Side-chain edits in a minibinder against transcription elongation factor GreAB

A phenylalanine on a β-strand is the landmark of this site on transcription elongation factor GreAB from Burkholderiales, with other aromatic residues beside it and acidic residues on nearby helices and loops. The binder is a helical protein of 71 residues. All structures and binding effects described here are predicted by computation, and none has been measured in a laboratory.

Target sequence: MQPVSDSVERLLTELDFARLRKLNAAQPNPGLAALLSNADVLPGPQIGPDVVTMYSQFELEDVDTREVRTLAICYPEDSEPSSGFISVLSPLGGSLIGLRAGDVVRWDTPSGTKGATIRAVLFQPEATGDYVT

Starting binder: MRARRRRNRRESSALRRHYYQLWFDPGAPREAFEEVYRRARELLAASQDDPELMSEIRPLLAAAEQAARAR

Modelled complex:
């Protein structure tokens, strides 16, 4: 099964797991709940630098149009899609968190399922030792 | 008072986004991080009546100072 799928293991830091669990308790979201139930949780220093963590910046290439976008995943209060900051509660943001460079992500839109490849993680807070949150 | 707290919270979020945007830019100069530090100090001083917001600003203040020193 699955040439590309959401069966790819999702990885979360302990800090992200704890904060996302609190977020889901306050603003229940089925995609986030599934992530929290299934992800492998690691200490922040052990997460690979190619994993999309909260506030990571990454390049996303649409599988159909080949358009490349640069985005970052954030908590809802920091969301500003026009600046590339997308909420982890959005369909796209929730589907990206915990994936790695090279993975294909799929998410539902009103016009159908879209797909994109994570081309590169350009910045990861954990790789720099920056744990602002 | 309620309007001022919302303004301060929006400014805090904007400052945090800006902080990460500086990290996204490898060429960002030390003085840009120093500016984030200064703005965070000002916002913290203006938010003395909002303990939850103060607790969100303090880590940003510390991180901006550290980032400026690393540059």
């Amino acid at each position: 099964m699955q040439p590309v799928s959401d069966s790819v293991e999702r990885l979360l830091t302990e800090l992200d797991f704890a904060r996302l669990r609190k977020l889901n308790a306050a603003q229940p979201n089925p995609g986030l709940a599934a992530l929290l139930s299934n992800a492998d949780v690691l200490p922040g220093p052990q997460i690979g630098p190619d994993v999309v963590t909260m506030y990571s910046q990454f390049e996303l290439e649409d599988v159909d149009t080949r358009e490349v976008r640069t985005l970052a995943i954030c908590y809802p209060e920091d969301s500003e899609p026009s600046s590339g900051f997308i909420s982890v509660l959005s369909p796209l943001g929730g589907s990206l968190i915990g994936l790695r460079a090279g993975d294909v992500v799929r998410w539902d839109t009103p016009s159908g399922t879209k797909g994109a490849t994570i081309r590169a993680v350009l910045f990861q807070p954990e790789a720099t030792g920056d744990y602002v949150t | 008072m309620r309007a001022r707290r919302r303004r301060n919270r929006r400014e805090s979020s904007a400052l945090r986004r800006h902080y990460y945007q500086l990290w996204f830019d490898p060429g960002a100069p030390r003085e840009a991080f120093e500016e984030v530090y200064r703005r965070a100090r000002e916002l913290l001083a203006a938010s003395q009546d909002d303990p939850e917001l103060m607790s969100e600003i303090r880590p940003l203040l510390a991180a901006a100072e550290q980032a400026a020193r690393a540059r």

At the start, helix 1 of the binder sets S13, R16 and R17 against the target's acidic stretch (E77, D78, E80), and Y20, Q21, W23 and F24 against its strand surface (Y55, Q57, A72, F85, F123). Binder Y19 hydrogen-bonds to target D130 and, like A63 on helix 3, rests against target V132. Each round edits the incumbent, meaning the best binder so far, and an edit is carried forward only when its variant becomes the incumbent.

(1) S13V/Q21M changes two residues on helix 1. S13 hydrogen-bonds to target D78 and the backbone of E77, while Q21 lies against target F85. The variant comes out far behind in the prediction and cannot be placed reliably on the target. Valine has no hydroxyl to make the serine's hydrogen bonds, which is a plausible cause, but the effects of the two edits cannot be separated.

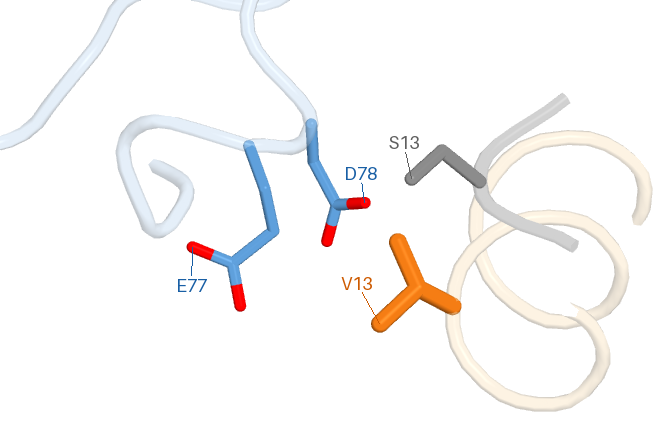
S13V is shown with the old side chain in gray, the new one in orange, and target E77 and D78 in blue. Dashes in these pictures mark polar contacts in a single prediction; the discussion ignores those that don't recur across predictions.

(2) R16E reverses the charge of a helix 1 residue that forms a salt bridge with target D78. In the prediction, this design comes out far behind. No dependable bound structure emerges, probably because the edit both removes the ion pair and brings a carboxylate up to an acidic surface.

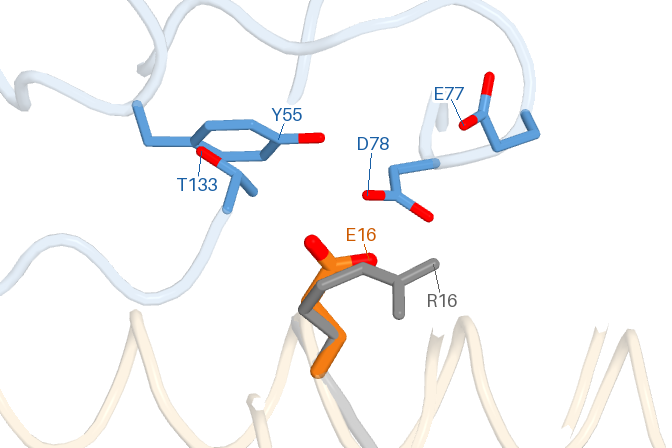
R16E is overlaid on the incumbent's pose near target Y55, E77 and D78.

(3) F24H puts histidine in place of the helix 1 phenylalanine that nestles among target Q57, A72, F85 and F123. The edit comes out far behind in the prediction, and its binding geometry is uncertain. Histidine keeps a flat ring, but a smaller and more polar one that likely suits this largely nonpolar patch poorly.

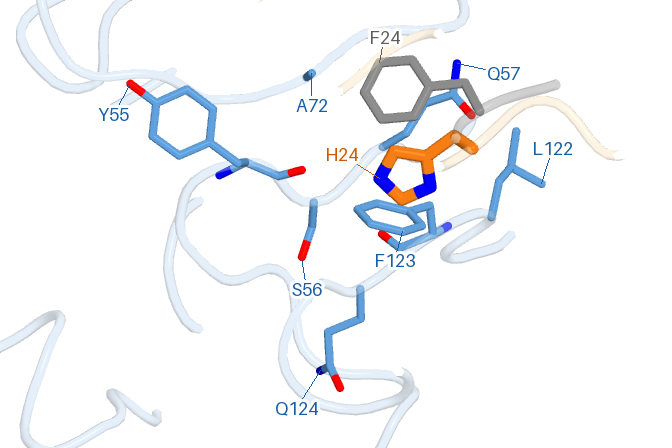
F24H is overlaid on the incumbent's pose among target Q57, A72 and F123.

(4) Y20F removes the hydroxyl from the helix 1 tyrosine that sits against target Y55, F85 and F123. Phenylalanine comes out behind in the prediction, with no well-defined placement. The hydroxyl therefore appears useful, although the tyrosine's contacts include no hydrogen bond that would explain why.

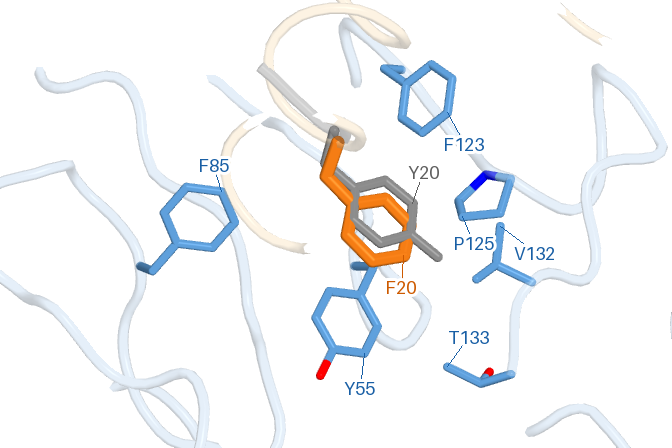
Y20F is superimposed on the incumbent's pose beside target Y55, F85 and F123.

(5) F24T exchanges the ring that meets target Q57, A72, F85 and F123 for a short, branched, polar side chain. The result comes out far behind in the prediction. The complex is too uncertain to read for contacts, but threonine presumably cannot span the surface that phenylalanine covers.

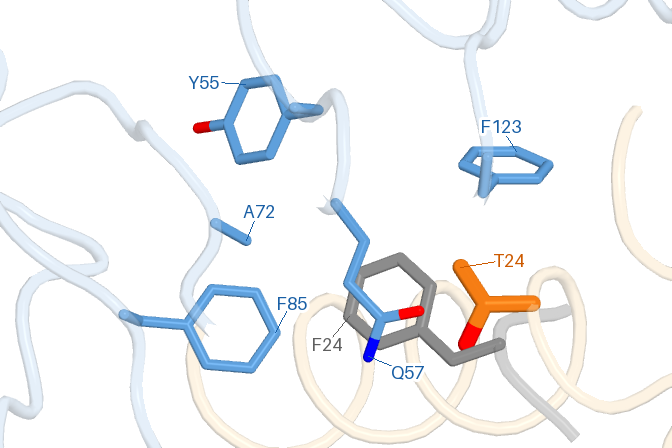
F24T is superimposed on the incumbent's pose with target Q57, A72, F85 and F123.

(6) Y20Q places a flexible amide where tyrosine touches target Y55, F85 and F123. Against the incumbent, it comes out far behind in the prediction and finds no convincing position on the target. The cost exceeds that of Y20F, suggesting that the aromatic ring matters and that a polar tip cannot stand in for it.

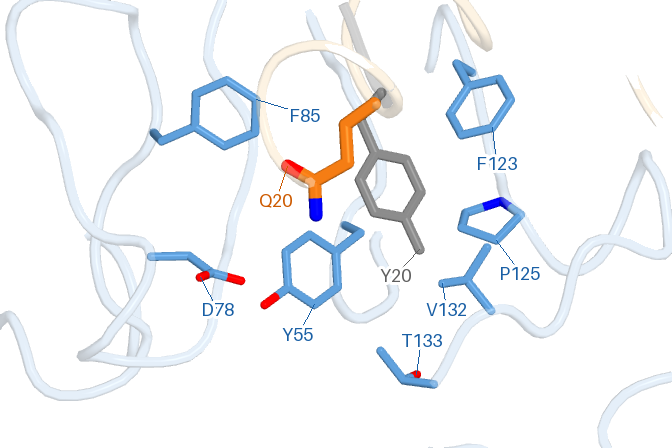
Y20Q is laid onto the incumbent's pose next to target Y55, F85 and F123.

(7) E56K reverses a charge on helix 3, where the glutamate has no lasting contact with the target. This variant comes out far ahead in the prediction and becomes the incumbent. K56 forms a salt bridge with target E77. Elsewhere, binder W23 gains contact with target T128, while Y19 loses its hydrogen bond to target D130 and A63 its packing against target V132. The gain likely comes from turning repulsion near the acidic stretch into attraction.

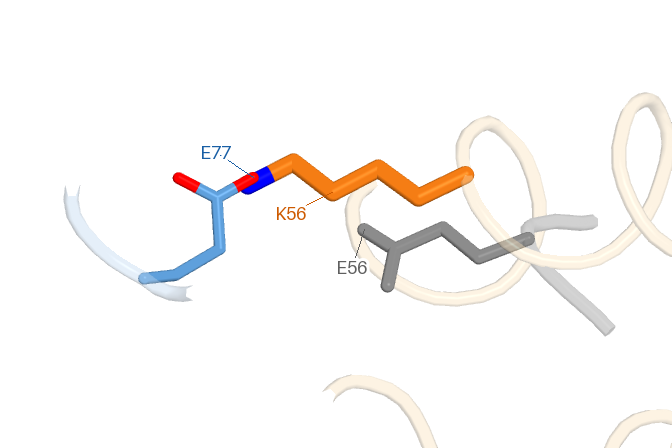
E56K is shown with target E77.

(8) Q66R adds a positive charge on helix 3, at a glutamine that only grazes target G129. The two designs come out about level in the prediction, so the incumbent stays. R66 makes a salt bridge with target D130, and binder A63 again rests on target V132. These contacts bring no clear benefit, perhaps because an ion pair at the rim scarcely repays the cost of shedding water and ordering a long side chain.

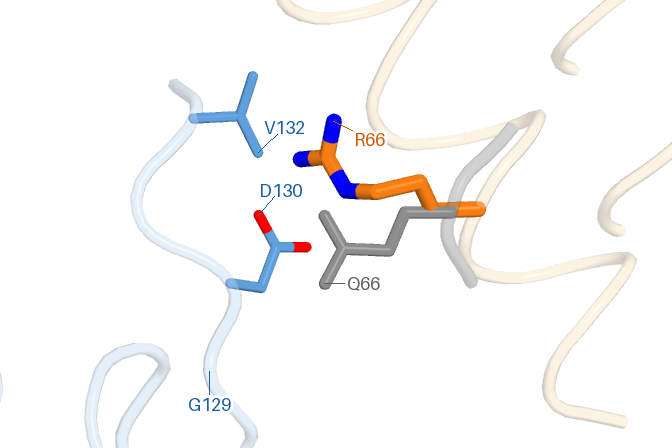
Q66R is shown near target G129, D130 and V132.

(9) M1G/A63G introduces glycine at the binder's N-terminus, which has no stable target contact, and on helix 3, where A63 brushes target D130 and T133. The pair comes out ahead in the prediction, and both edits are carried forward. G1 still makes no lasting contact, and G63 only skims target T133. The contacts do not explain the gain, and neither edit can be credited alone.

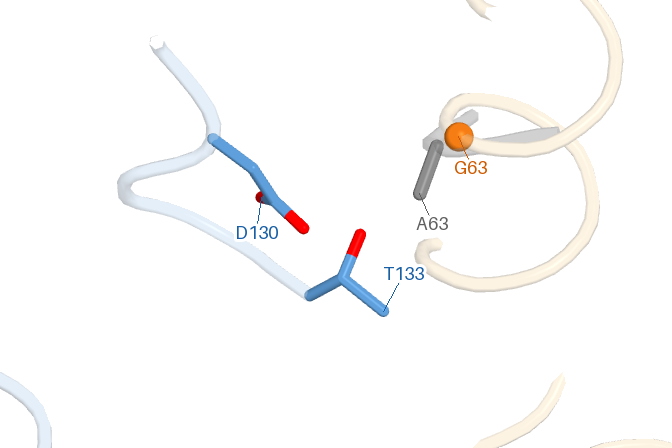
A63G is shown beside target D130 and T133.

(10) Y20Q is now made in the updated incumbent, whose tyrosine still lies against target Y55, F85 and F123. Again it comes out far behind in the prediction, without a trustworthy bound arrangement. The edits retained since round 6 apparently cannot make up for the missing ring.

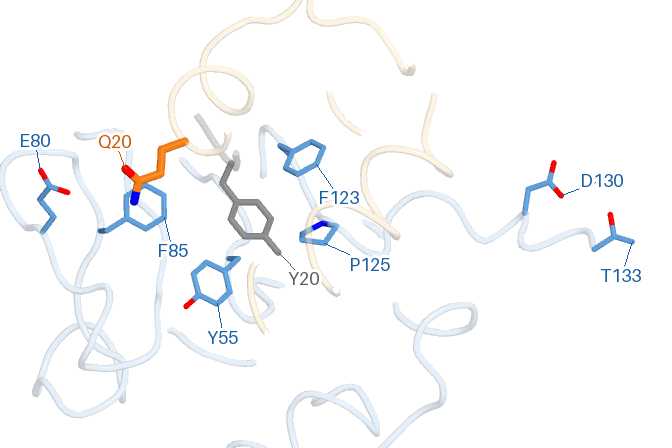
Y20Q is shown among target Y55, F85 and F123.

(11) R16E also returns, at an arginine that now packs against target D78 as well as pairing with its charge. The reversal comes out far behind in the prediction and leaves the binder's position unresolved. Even with binder K56 available to pair with target E77, an acid facing D78 seems to be poorly tolerated.

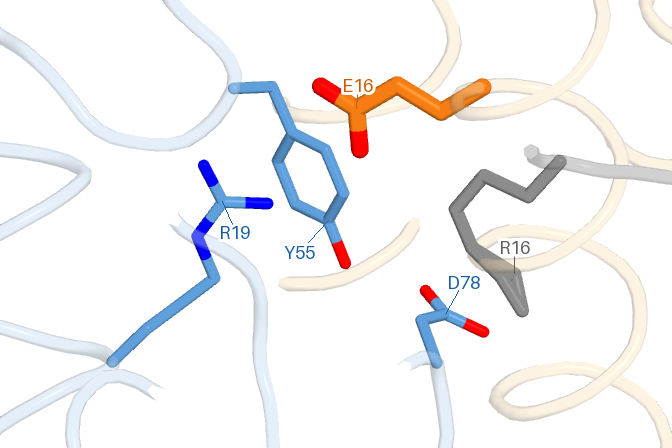
R16E is shown with target R19, Y55 and D78.

(12) R17V shortens a helix 1 arginine that forms a salt bridge with target E80, hydrogen-bonds to the backbone of D78, and lies along D78, E80 and F85. Valine comes out roughly even in the prediction and is not retained. It keeps the packing against target D78 and F85 but gives up the polar bonds, and binder S13 no longer packs against D78. Nonpolar contact may thus be the more useful part of what this position supplies.

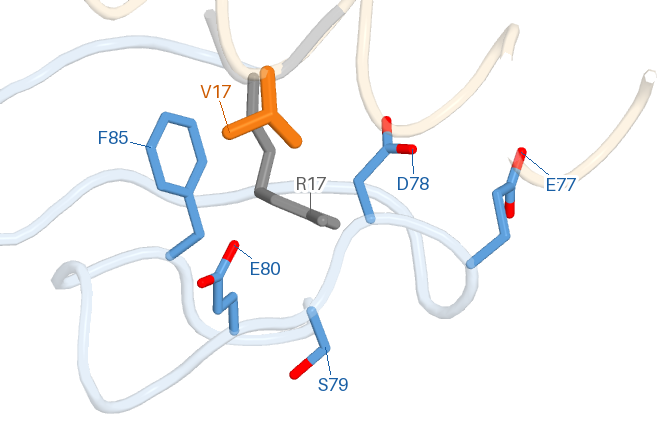
R17V is shown against target D78, E80 and F85.

(13) W23K substitutes lysine for the helix 1 tryptophan that leans on target F123 and T128. In the prediction the lysine variant comes out ahead, and it takes over as incumbent. K23 retains contact with F123, loses T128 and forms no salt bridge. Its methylene chain may provide enough packing while its charge complements the acidic site at longer range, though the contacts alone do not establish this.

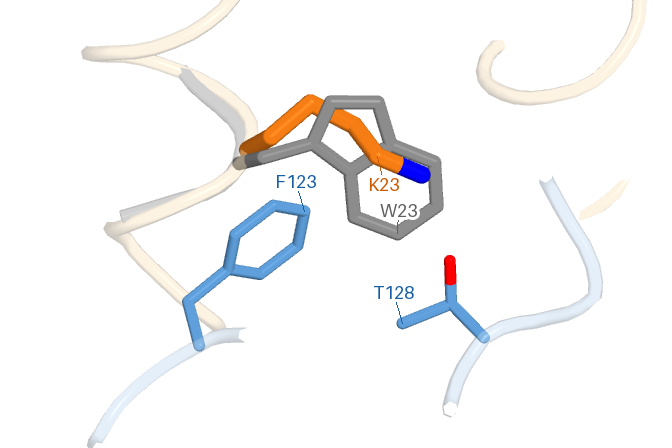
W23K is shown with target F123 and T128.

(14) S13R/Y19K adds two basic residues to helix 1. S13 sits against target D78 and hydrogen-bonds to it and to the E77 backbone, whereas Y19 has only glancing contact with target D130. Together the edits come out far behind in the prediction, and no credible complex results. Arginine may be too bulky for the serine's niche, which would fit the loss with S13V/Q21M, but neither round isolates position 13.

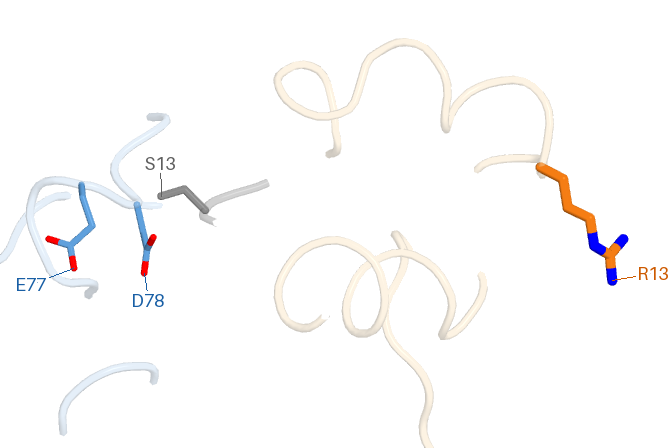
S13R is overlaid on the incumbent's pose beside target E77 and D78.

(15) Y20V puts a small hydrophobic residue in place of the ring that contacts target Y55, F85 and F123. This design comes out far behind in the prediction. V20 still meets Y55 and F85 but no longer reaches F123. Nonpolar character alone seems insufficient without the length and flat face of tyrosine.

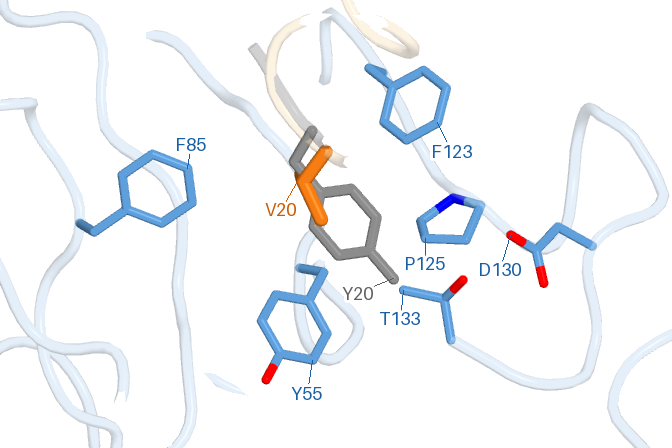
Y20V is shown next to target Y55, F85 and F123.

(16) Y20R brings a long, positively charged side chain to the tyrosine's place against target Y55, F85 and F123. Arginine comes out far behind in the prediction, and its bound geometry is unclear. Although arginine can stack on aromatic rings, this cluster appears to favor a neutral aromatic partner, consistent with the other edits at this position.

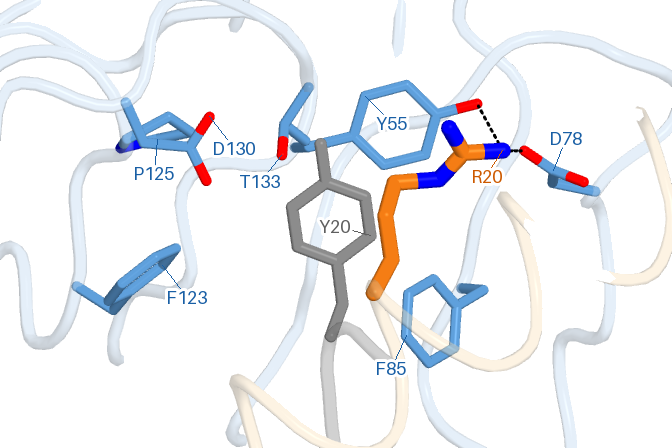
Y20R is shown with target Y55, D78, F85 and F123.

(17) F24I replaces the ring lying on target Q57, A72, F85 and F123 with a branched aliphatic group. The variant comes out far behind in the prediction. The binder shifts on the target: I24 touches target Q57 and L122, and the backbone of binder Y20 gains a hydrogen bond to Q57. That bond apparently does not offset the lost packing on A72, F85 and F123. Taken with F24H and F24T, this suggests that the position needs both a ring's shape and a nonpolar surface.

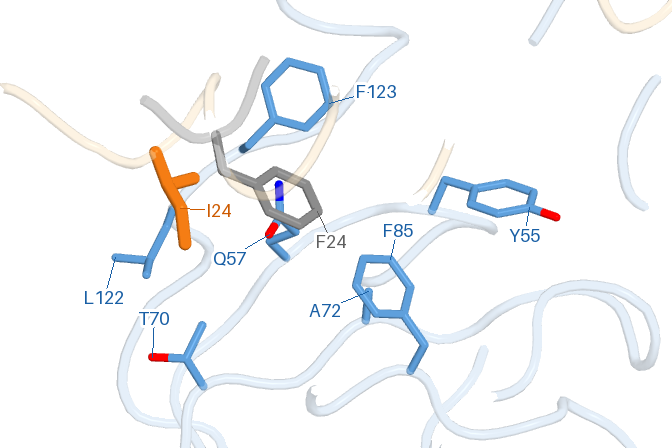
F24I is shown among target Q57, A72, F85, L122 and F123.

The best design overall is the incumbent from round 13, which carries M1G/W23K/E56K/A63G. It comes out far ahead of the starting binder in the prediction, and its modelled interface is well defined.

Final binder: GRARRRRNRRESSALRRHYYQLKFDPGAPREAFEEVYRRARELLAASQDDPELMSKIRPLLAGAEQAARAR

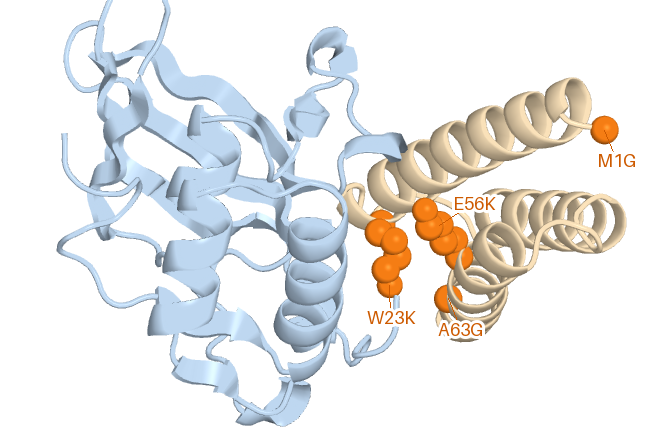
The final complex is shown with the target in pale blue, the binder in pale orange, and side chains that differ from the start as orange spheres.

The predictions favor a binder that lays aromatic rings on the target's strands and offers positive charge to the neighboring acidic stretch. Binder Y20 and F24 carry the aromatic contact, with tyrosine preferred against target Y55, F85 and F123, and phenylalanine against target Q57, A72, F85 and F123. Binder R16 and K56 supply the charge, pairing with target D78 and E77 respectively. A small hydrogen-bonding residue at binder position 13 also looks worth keeping, though the evidence comes only from paired edits. Other binder positions allow more freedom: 17 accepts valine, 23 does better with lysine than tryptophan, and an added salt bridge from 66 makes little difference.

For predicted binding, the changes to avoid are acidic residues at binder positions 16 and 56, loss of the ring at 20 or 24, a more polar ring at 24 and, less severely, removal of the hydroxyl at 20. Extra positive charge is favored only where the side chain also suits its surroundings, as Y20R and S13R/Y19K suggest.